Reshaping a minibinder on a DUF4145 domain

The surface covered by the binder was a mostly helical face of a DUF4145 domain-containing protein from Actinomycetes. It offered a stretch of leucines, alanines and phenylalanines, with charged side chains around the rim. The binder was a three-helix miniprotein of 64 residues.

The target sequence: MLRASRVLFADPGVAATALRATVERFLTSEGISATRPSGQFRNAHERIKEWRDTDPDRPAVADLFFAVKWLGNVGTHEDSDLTTMEVLDGARVLDEAFHRLFTGPDIDAQARTINAAKGPSRQP

The starting binder: DFYAVVRLQILQASGGSGVSPELIEEAKKEARDDIKELEKKAKKDPKRAKKIRRFIKFIRDIIA

In silico complex, binder last:
């Protein structure tokens, strides 16, 4: 924590750009690379939209990726005044996106249980 | 708290000047622990297992 804070304090813009790059590397791992199979370039915003549109359960998580992208865009501005705390907020947003995708509770199953019971499920 | 891959990416982006190799190796070790936890979750949740294993591959490619 102290070591990561020291790096973020030295150059929050670099850290924000790294967060955006992490989203881009994740999108590449999902098959949505910066270069389409046709050879055409697609920017980070288009890539997140395409990833979102592949699965109807993705829009809320896509909003988290968009937020990280915007923070990274600010970080590349030559006169960026991003603070360490703003970049840490971006890291928390990215982490939450990964948790929702891969380790969060099955919200659909919870909703089905509530709807079936017409209320909270209170089983011992 | 958050996945070590997030911290590792920040460290690697900054690592050309002034970032300790020890910090990078620590983050890689923590990312391997994250992978072990994700493998457990994939076994417990067959519906998400395929998605979880894709995320494991993403992390593994970064720490390789």
């Amino acid at each position: 924590m102290l070591r990561a804070s020291r790096v973020l304090f030295a150059d929050p813009g670099v850290a924000a750009t790294a967060l955006r790059a992490t989203v881009e590397r994740f999108l590449t791992s999902e098959g949505i690379s910066a270069t389409r199979p046709s050879g055409q370039f697609r920017n980070a915003h288009e890539r997140i939209k395409e990833w979102r549109d592949t699965d109807p359960d993705r829009p809320a998580v896509a909003d988290l990726f968009f937020a990280v992208k915007w923070l990274g865009n600010v970080g590349t501005h030559e006169d960026s005044d991003l603070t360490t705390m703003e970049v840490l907020d971006g890291a928390r947003v990215l982490d939450e996106a990964f948790h929702r995708l891969f380790t969060g509770p099955d919200i659909d199953a919870q909703a089905r249980t509530i709807n079936a019971a017409k209320g909270p499920s209170r089983q011992p | 708290d958050f996945y070590a891959v997030v911290r590792l990416q920040i460290l690697q982006a900054s690592g050309g000047s002034g970032v300790s190799p020890e910090l990078i190796e620590e983050a890689k070790k923590e990312a391997r622990d994250d992978i072990k936890e994700l493998e457990k979750k994939a076994k417990k949740d067959p519906k998400r297992a395929k998605k979880i294993r894709r995320f494991i591959k993403f992390i593994r490619d970064i720490i390789a």

Nothing here was measured: the structures were predicted, and each edit's effect was deduced from a computed assessment of the modelled interface.

At the start, the binder's N-terminal loop and first helix lay across the target from A15 and L19 to A91 and D95. Its third helix covered the target's R25, F26, F98 and F102. Each step edited the best design so far, the current lead, and was compared with it. All edits name binder residues.

Step 1. S14L/S17R was computed to be favorable, and it became the current lead. In the first helix, S14 had only grazed the target's V7 and V14, whereas leucine packed against both and against L8. In the following loop, serine 17 had made no lasting contact, while arginine formed a salt bridge with the target's D11. A hydrophobic side chain had met a hydrophobic patch, and a positive charge had met a negative one. Either or both could explain the gain.

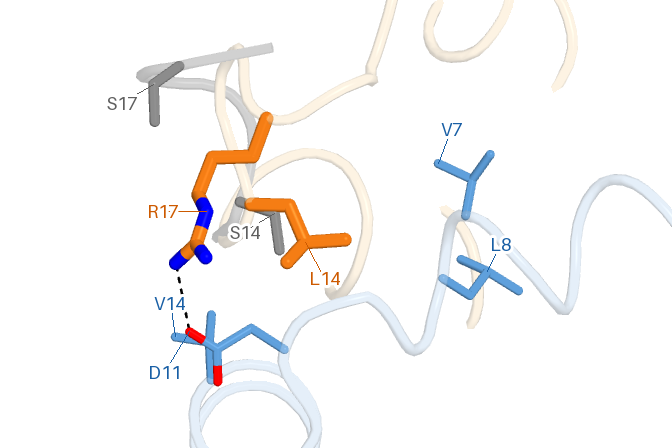
S14L/S17R beside the target's V7, L8, D11 and V14, with old side chains in gray, new ones in orange and target residues in blue. Each close-up shows one of several predicted models, with close polar atoms joined by dashes; the discussion ignores those that don't recur across predictions.

Step 2. R54V, in the third helix, came out as unfavorable in the computation and was dropped. The arginine had formed a salt bridge with the target's E30, although it also lay near the like charge of the target's R58. Valine, short and neutral, just brushed S29 and E30. The bridge was apparently worth more than relief from that repulsion.

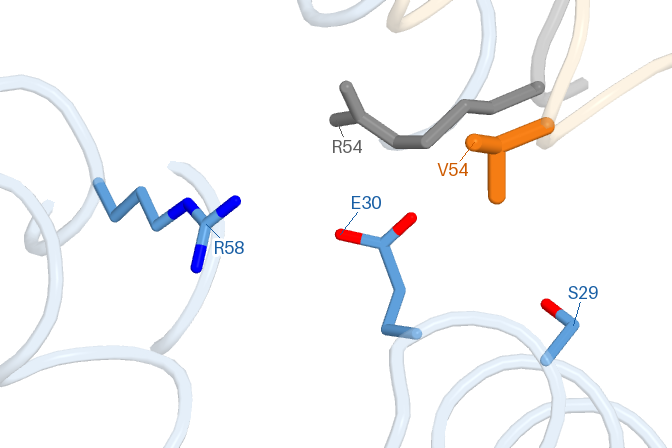
R54V with the target's S29, E30 and R58.

Step 3. Two edits in the third helix, K51R/F58Y, were computed to be unfavorable, so the lead stood. Position 51 packed against the target's F102 as either lysine or arginine. Tyrosine 58 kept the phenylalanine's contacts with the target's R25, F26, S29 and F98, and added a hydrogen bond to the backbone of T22. However, the binder's Q9 lost its hydrogen bond to R25. The hydroxyl may have disturbed a snug site, though the lysine edit could also have contributed.

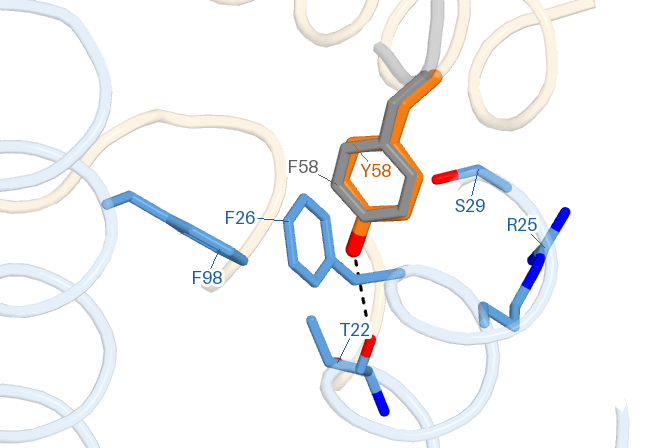
F58Y among the target's T22, R25, F26, S29 and F98.

Step 4. R48K was computed to be neutral and was not kept. This third-helix arginine had donated a hydrogen bond to the backbone of the target's F102, and lysine bonded to the backbone of G104 instead. Where a helix gives way to a loop, exposed carbonyls can offer a flexible donor several comparable partners.

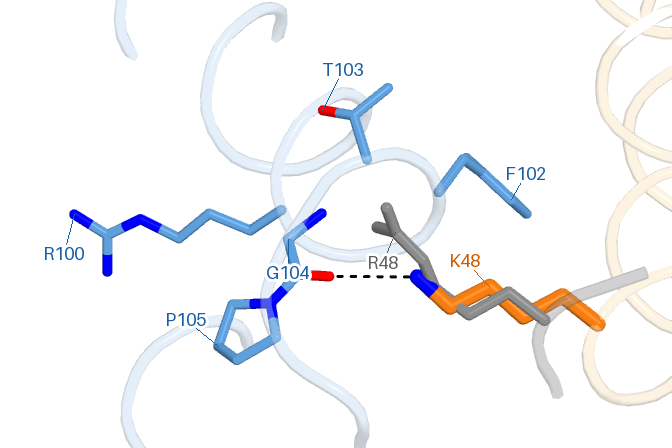
R48K near the target's R100, F102, T103, G104 and P105.

Step 5. For A13T, in the first helix, the computed effect was unfavorable, and alanine stayed. It had sat at the margin of the target's V14 and A18. Threonine packed against A18, and the binder's R48 gained a bond to the backbone of T103. But the binder's R17 lost its bridge to D11, its Y3 left F98, and its F58 left S29. Such scattered losses suggested that the extra bulk had nudged the whole binder.

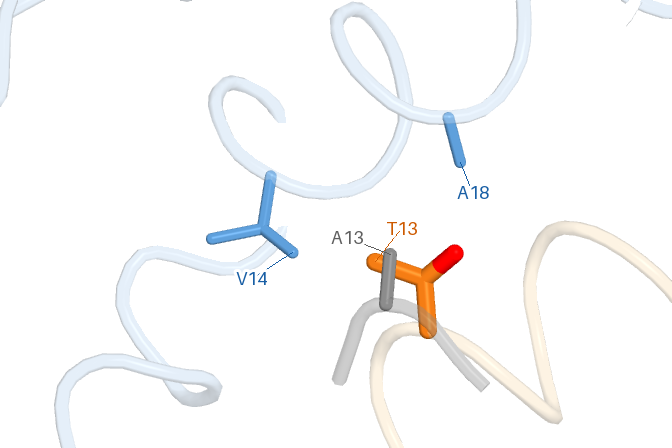
A13T facing the target's V14 and A18.

Step 6. R48Q made no appreciable computed difference, leaving the lead as it was. The hydrogen bond to the target's F102 backbone gave way to packing against P105, and the binder's F55 picked up the target's F26. With arginine, lysine and glutamine faring alike, position 48 did not seem to need a positive charge.

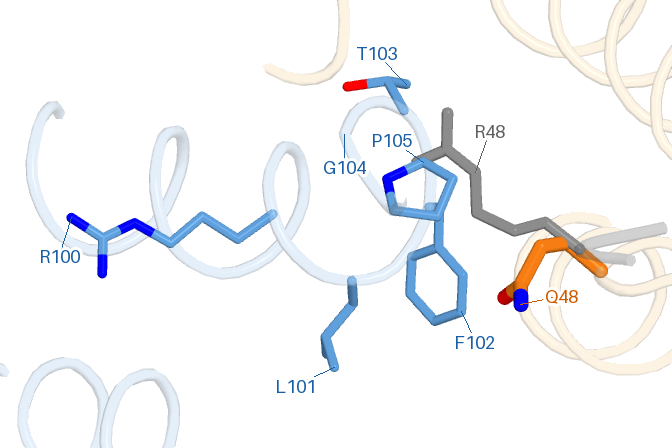
R48Q alongside the target's R100 through P105.

Step 7. I10W/A13L was computed to be strongly unfavorable and was discarded. In the lead, I10 of the first helix had nestled against the target's L8, A15 and L19, with alanine 13 a turn away. The variant could not be placed reliably on the target, so its contacts were unknown. Enlarging two side chains on the same helical face plausibly left too little room for the helix to settle.

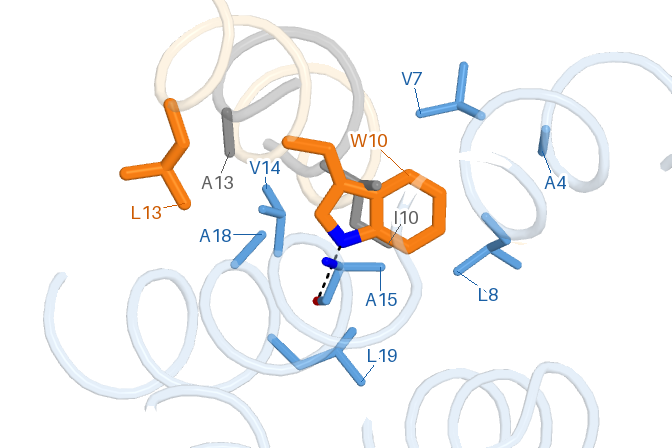
I10W/A13L with the target's A4, V7, L8, V14, A15, A18 and L19.

Step 8. A single edit, F58E, was also computed to be strongly unfavorable and went no further. The phenylalanine had packed among the target's R25, F26, S29 and F98, and with glutamate no trustworthy binding pose emerged. Although R25 offered a positive charge, the site probably depended on a nonpolar ring. Burying a carboxylate beside two phenylalanines would mean stripping away its water with little in return.

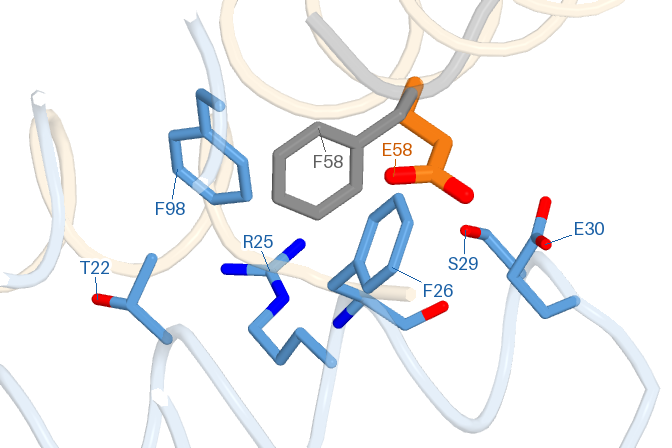
F58E, with the variant laid onto the earlier design's pose, among the target's T22, R25, F26, S29, E30 and F98.

Step 9. The computation found Q9I/R17G unfavorable, and the lead was retained. In the first helix, Q9 had packed against the target's T22 and hydrogen-bonded to R25. Isoleucine touched A18 and T22 but could not make that bond. Glycine at loop position 17 gave up the salt bridge to the target's D11. Both edits removed polar interactions, so this step could not tell which loss mattered.

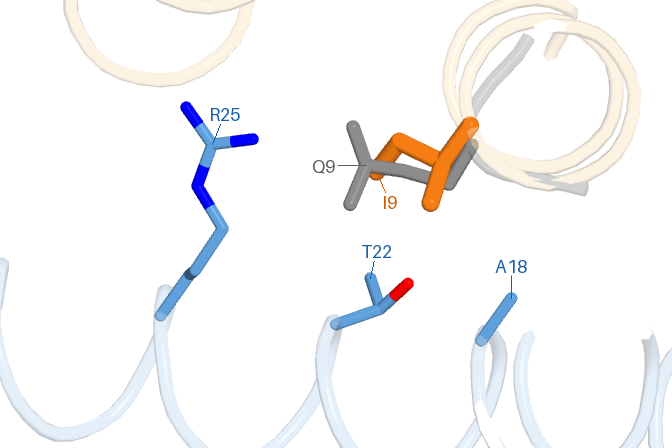
Q9I beside the target's A18, T22 and R25.

Step 10. F2L/Q9P was computed to be favorable and took over as the current lead. In the N-terminal loop, leucine kept the phenylalanine's contacts with the target's A91, R92 and D95, while trading L88 for A4. Proline 9 stayed against T22 without the bond to R25. Elsewhere, the binder's V5 gained the target's F98, its V6 gained D95, and its L14 gained D11. Proline usually strains a helix, but here the helix may have reseated usefully, although neither edit was tested alone. The R25 bond was evidently dispensable in this setting, which made the lost D11 bridge a likelier suspect in step 9.

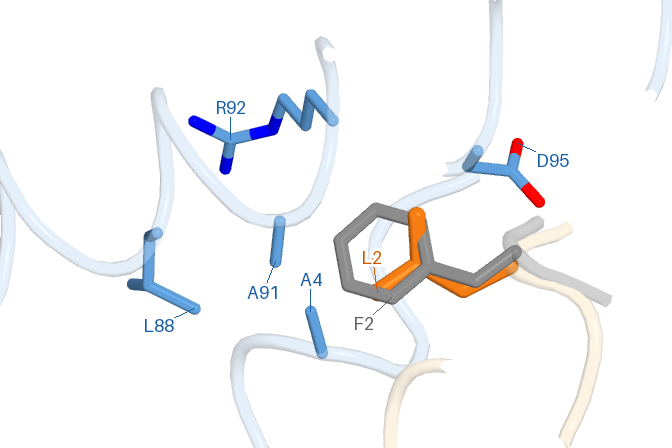
F2L with the target's A4, L88, A91, R92 and D95.

Step 11. L14W, in the first helix, had a strongly unfavorable computed effect and was rejected. In the current lead, the leucine had packed against the target's F9, D11 and V14. Tryptophan touched A10 and D11, losing both F9 and V14. The broad, rigid ring seemed unable to fit the hydrophobic spot that had accommodated leucine.

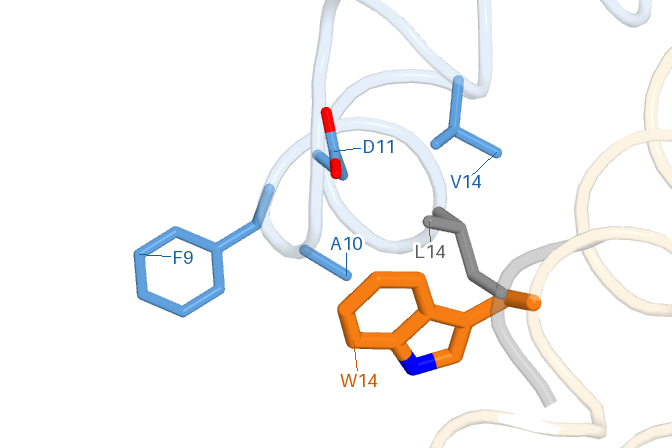
L14W near the target's F9, A10, D11 and V14.

Step 12. I10T/K41R was computed to be unfavorable and was set aside. Isoleucine 10 had packed against the target's F9, A15 and L19, whereas threonine met L8, A15 and A18. In the second helix, arginine 41 kept the lysine's packing on the target's T103 and added a bond to its backbone. The binder also gained contacts from L23 to V7 and from R48 to the P105 backbone, while its L2 lost A4. These additions did not rescue the pair, perhaps because the smaller, polar threonine no longer reached L19.

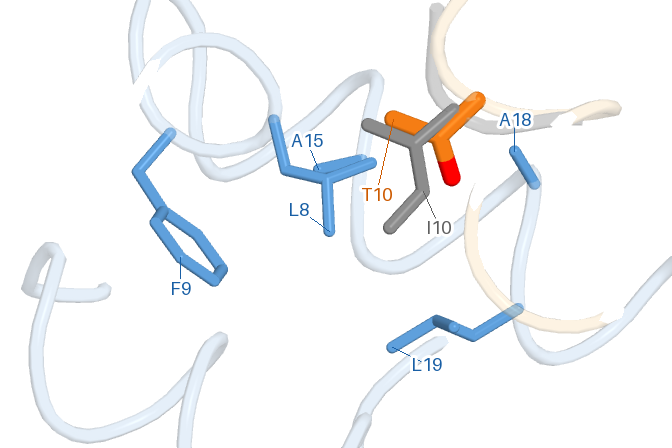
I10T among the target's L8, F9, A15, A18 and L19.

Step 13. Even the conservative I62L, near the end of the third helix, was computed to be unfavorable, so isoleucine remained. Both side chains packed against the target's R25, and that contact alone did not explain the result. Elsewhere, the binder's F58 lost the target's F98, its L2 lost A4, and its L14 lost D11. Moving the branch point of the side chain may have shifted how the neighboring ring sat.

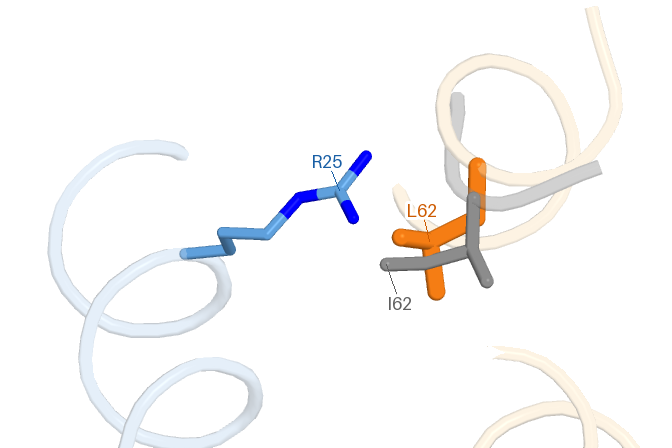
I62L against the target's R25.

Step 14. V6I/P9A, both in the first helix, left the computed outcome essentially unchanged and was not adopted. Isoleucine 6 kept the target's L94, D95 and F98 but lost A91. Alanine 9 only skimmed A18 and T22, where proline had packed against T22. The binder's R7, L11 and L14 gained the target's L8, while its L2, V5 and L11 lost A4, F98 and V7, respectively. The exchanges seemed to balance, and proline was not indispensable, at least alongside I6.

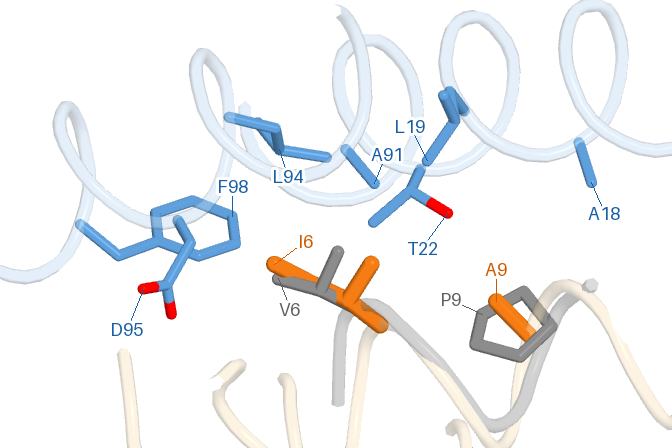
V6I/P9A with the target's A18, L19, T22, A91, L94, D95 and F98.

Step 15. With Y3A/I10R, the computed change was strongly unfavorable, and the lead held. In the N-terminal loop, Y3 had packed against the target's F98 and H99 and bonded to D95 through its backbone. I10 had rested on the target's F9, A15 and L19. The variant had no dependable placement. Forcing a charged arginine into that nonpolar patch was a plausible cause, but the loss of the tyrosine was not tested separately here.

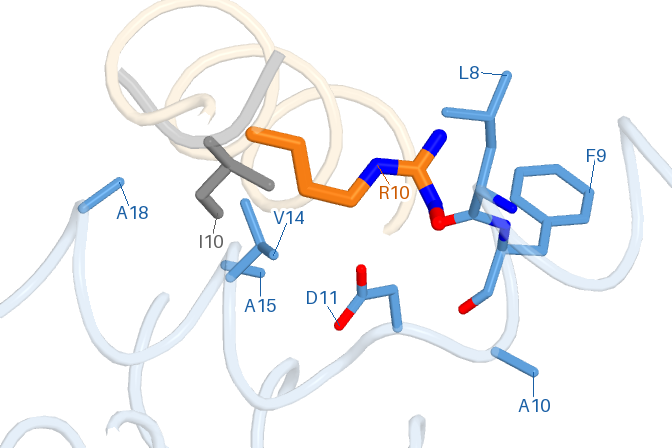
I10R near the target's L8, F9, A10, D11, V14, A15 and A18.

Step 16. I10Y/R17Y was computed to be unfavorable and was not carried forward. Tyrosine 10 kept the target's F9 and A15, added V14 and bonded to the D11 backbone, but it lost L19. Tyrosine 17 found no stable partner in place of the D11 salt bridge. The binder's R54 gained F102, while its L2, L11 and L14 lost A4, V7 and D11, respectively. Losing either the L19 packing or the bridge could account for the decline.

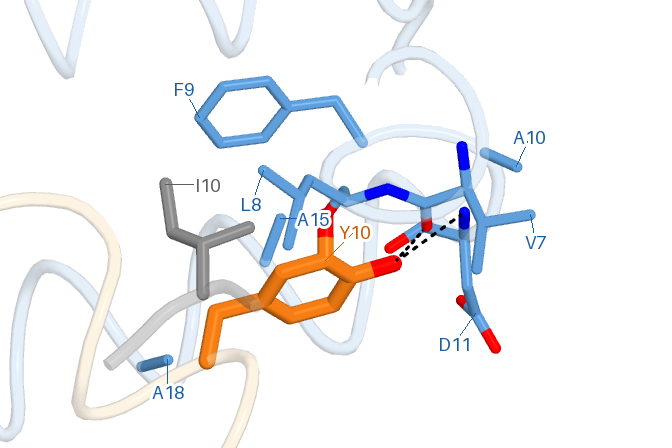
I10Y with the target's V7, L8, F9, A10, D11, A15 and A18.

Step 17. Y3S, on its own, was computed to be favorable and gave a new current lead. Serine gave up the ring's packing against the target's F98 and H99, kept the backbone bond to D95, and added a side-chain hydrogen bond to D95. Farther away, the binder's K41 and R48 gained bonds to the backbones of G104 and L101. Its D45 approached the like-charged D106, and its L2 and L14 lost A4 and D11. A small hydroxyl donor appeared to suit the aspartate better than a bulky ring did. Since the ring was expendable, I10R became the likelier cause of the decline in step 15.

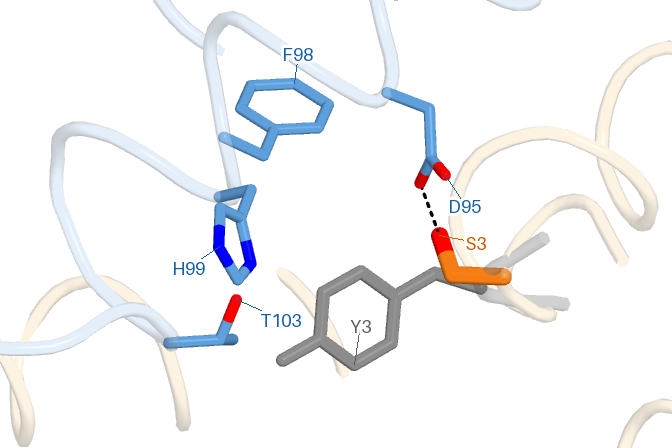
Y3S beside the target's D95, F98, H99 and T103.

Step 18. K51I/R54K, in the third helix, was unfavorable by computation, and the lead was unchanged. Isoleucine 51 still packed against the target's F102 but could not replace the lysine's hydrogen bond to the L101 backbone. Lysine 54 preserved the salt bridge with E30 and no longer sat close to the target's R58. The binder's K41 lost T103 and G104, and its D45 moved away from D106. Because the bridge survived, loosening along the target's L101 to G104 was a reasonable explanation, though neither edit was isolated.

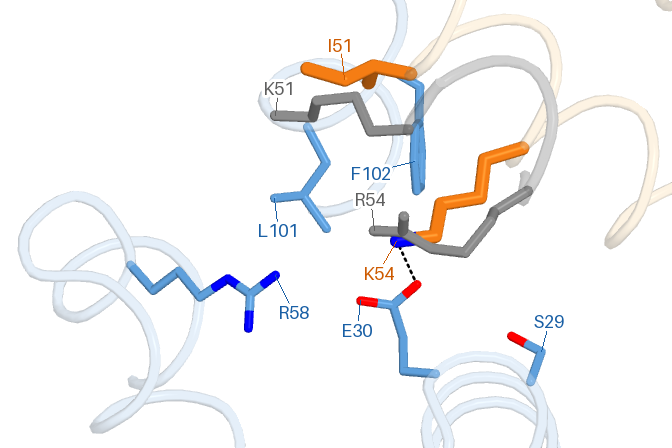
K51I/R54K with the target's S29, E30, R58, L101 and F102.

The best design overall came from step 17 and carried F2L/Y3S/Q9P/S14L/S17R. It was computed to be far more favorable than the start, with a confidently predicted interface.

Its sequence: DLSAVVRLPILQALGGRGVSPELIEEAKKEARDDIKELEKKAKKDPKRAKKIRRFIKFIRDIIA

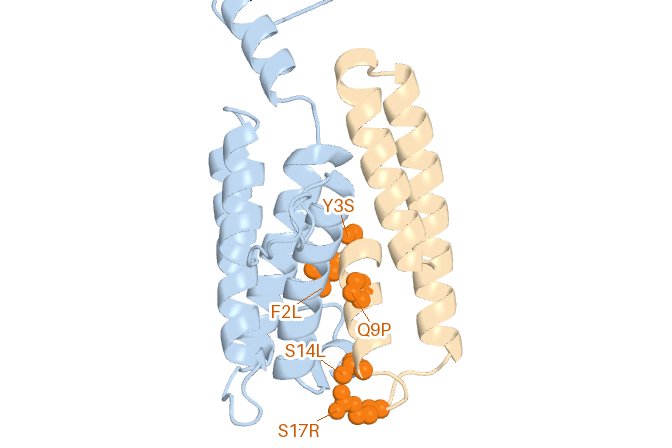
The whole final complex, with the target in pale blue, the binder in pale orange and the side chains that differ from the start as orange spheres.

What did this target want from a binder? The predictions favored medium-sized aliphatic side chains along the first helix: isoleucine at 10 against the target's L8, A15 and L19, leucine at 14 against L8 and V14, and valine or isoleucine at 6 against L94 and F98. On the third helix, they favored phenylalanine at 58 beside the target's F26 and F98, with isoleucine at 62 against R25. The binder's F55 covered F98 and F102 but was never varied.

Around that core, the predictions favored serine at binder position 3 for the target's D95, and positive side chains at 17 for D11 and at 54 for E30. Lysine at 51 also fared better than its replacements, although those came with other edits. Leucine 2 and proline 9 were supported only as a pair, and position 48 accepted several long polar residues.

The predictions argued against a negative charge at 58, tryptophan at 14, extra bulk at 13, and giving up either the D11 or the E30 salt bridge. Every replacement of I10 also fared worse, always in company with a second edit. Overall, they favored side chains that fit the hydrophobic surface without crowding it, with polar partners at its rim.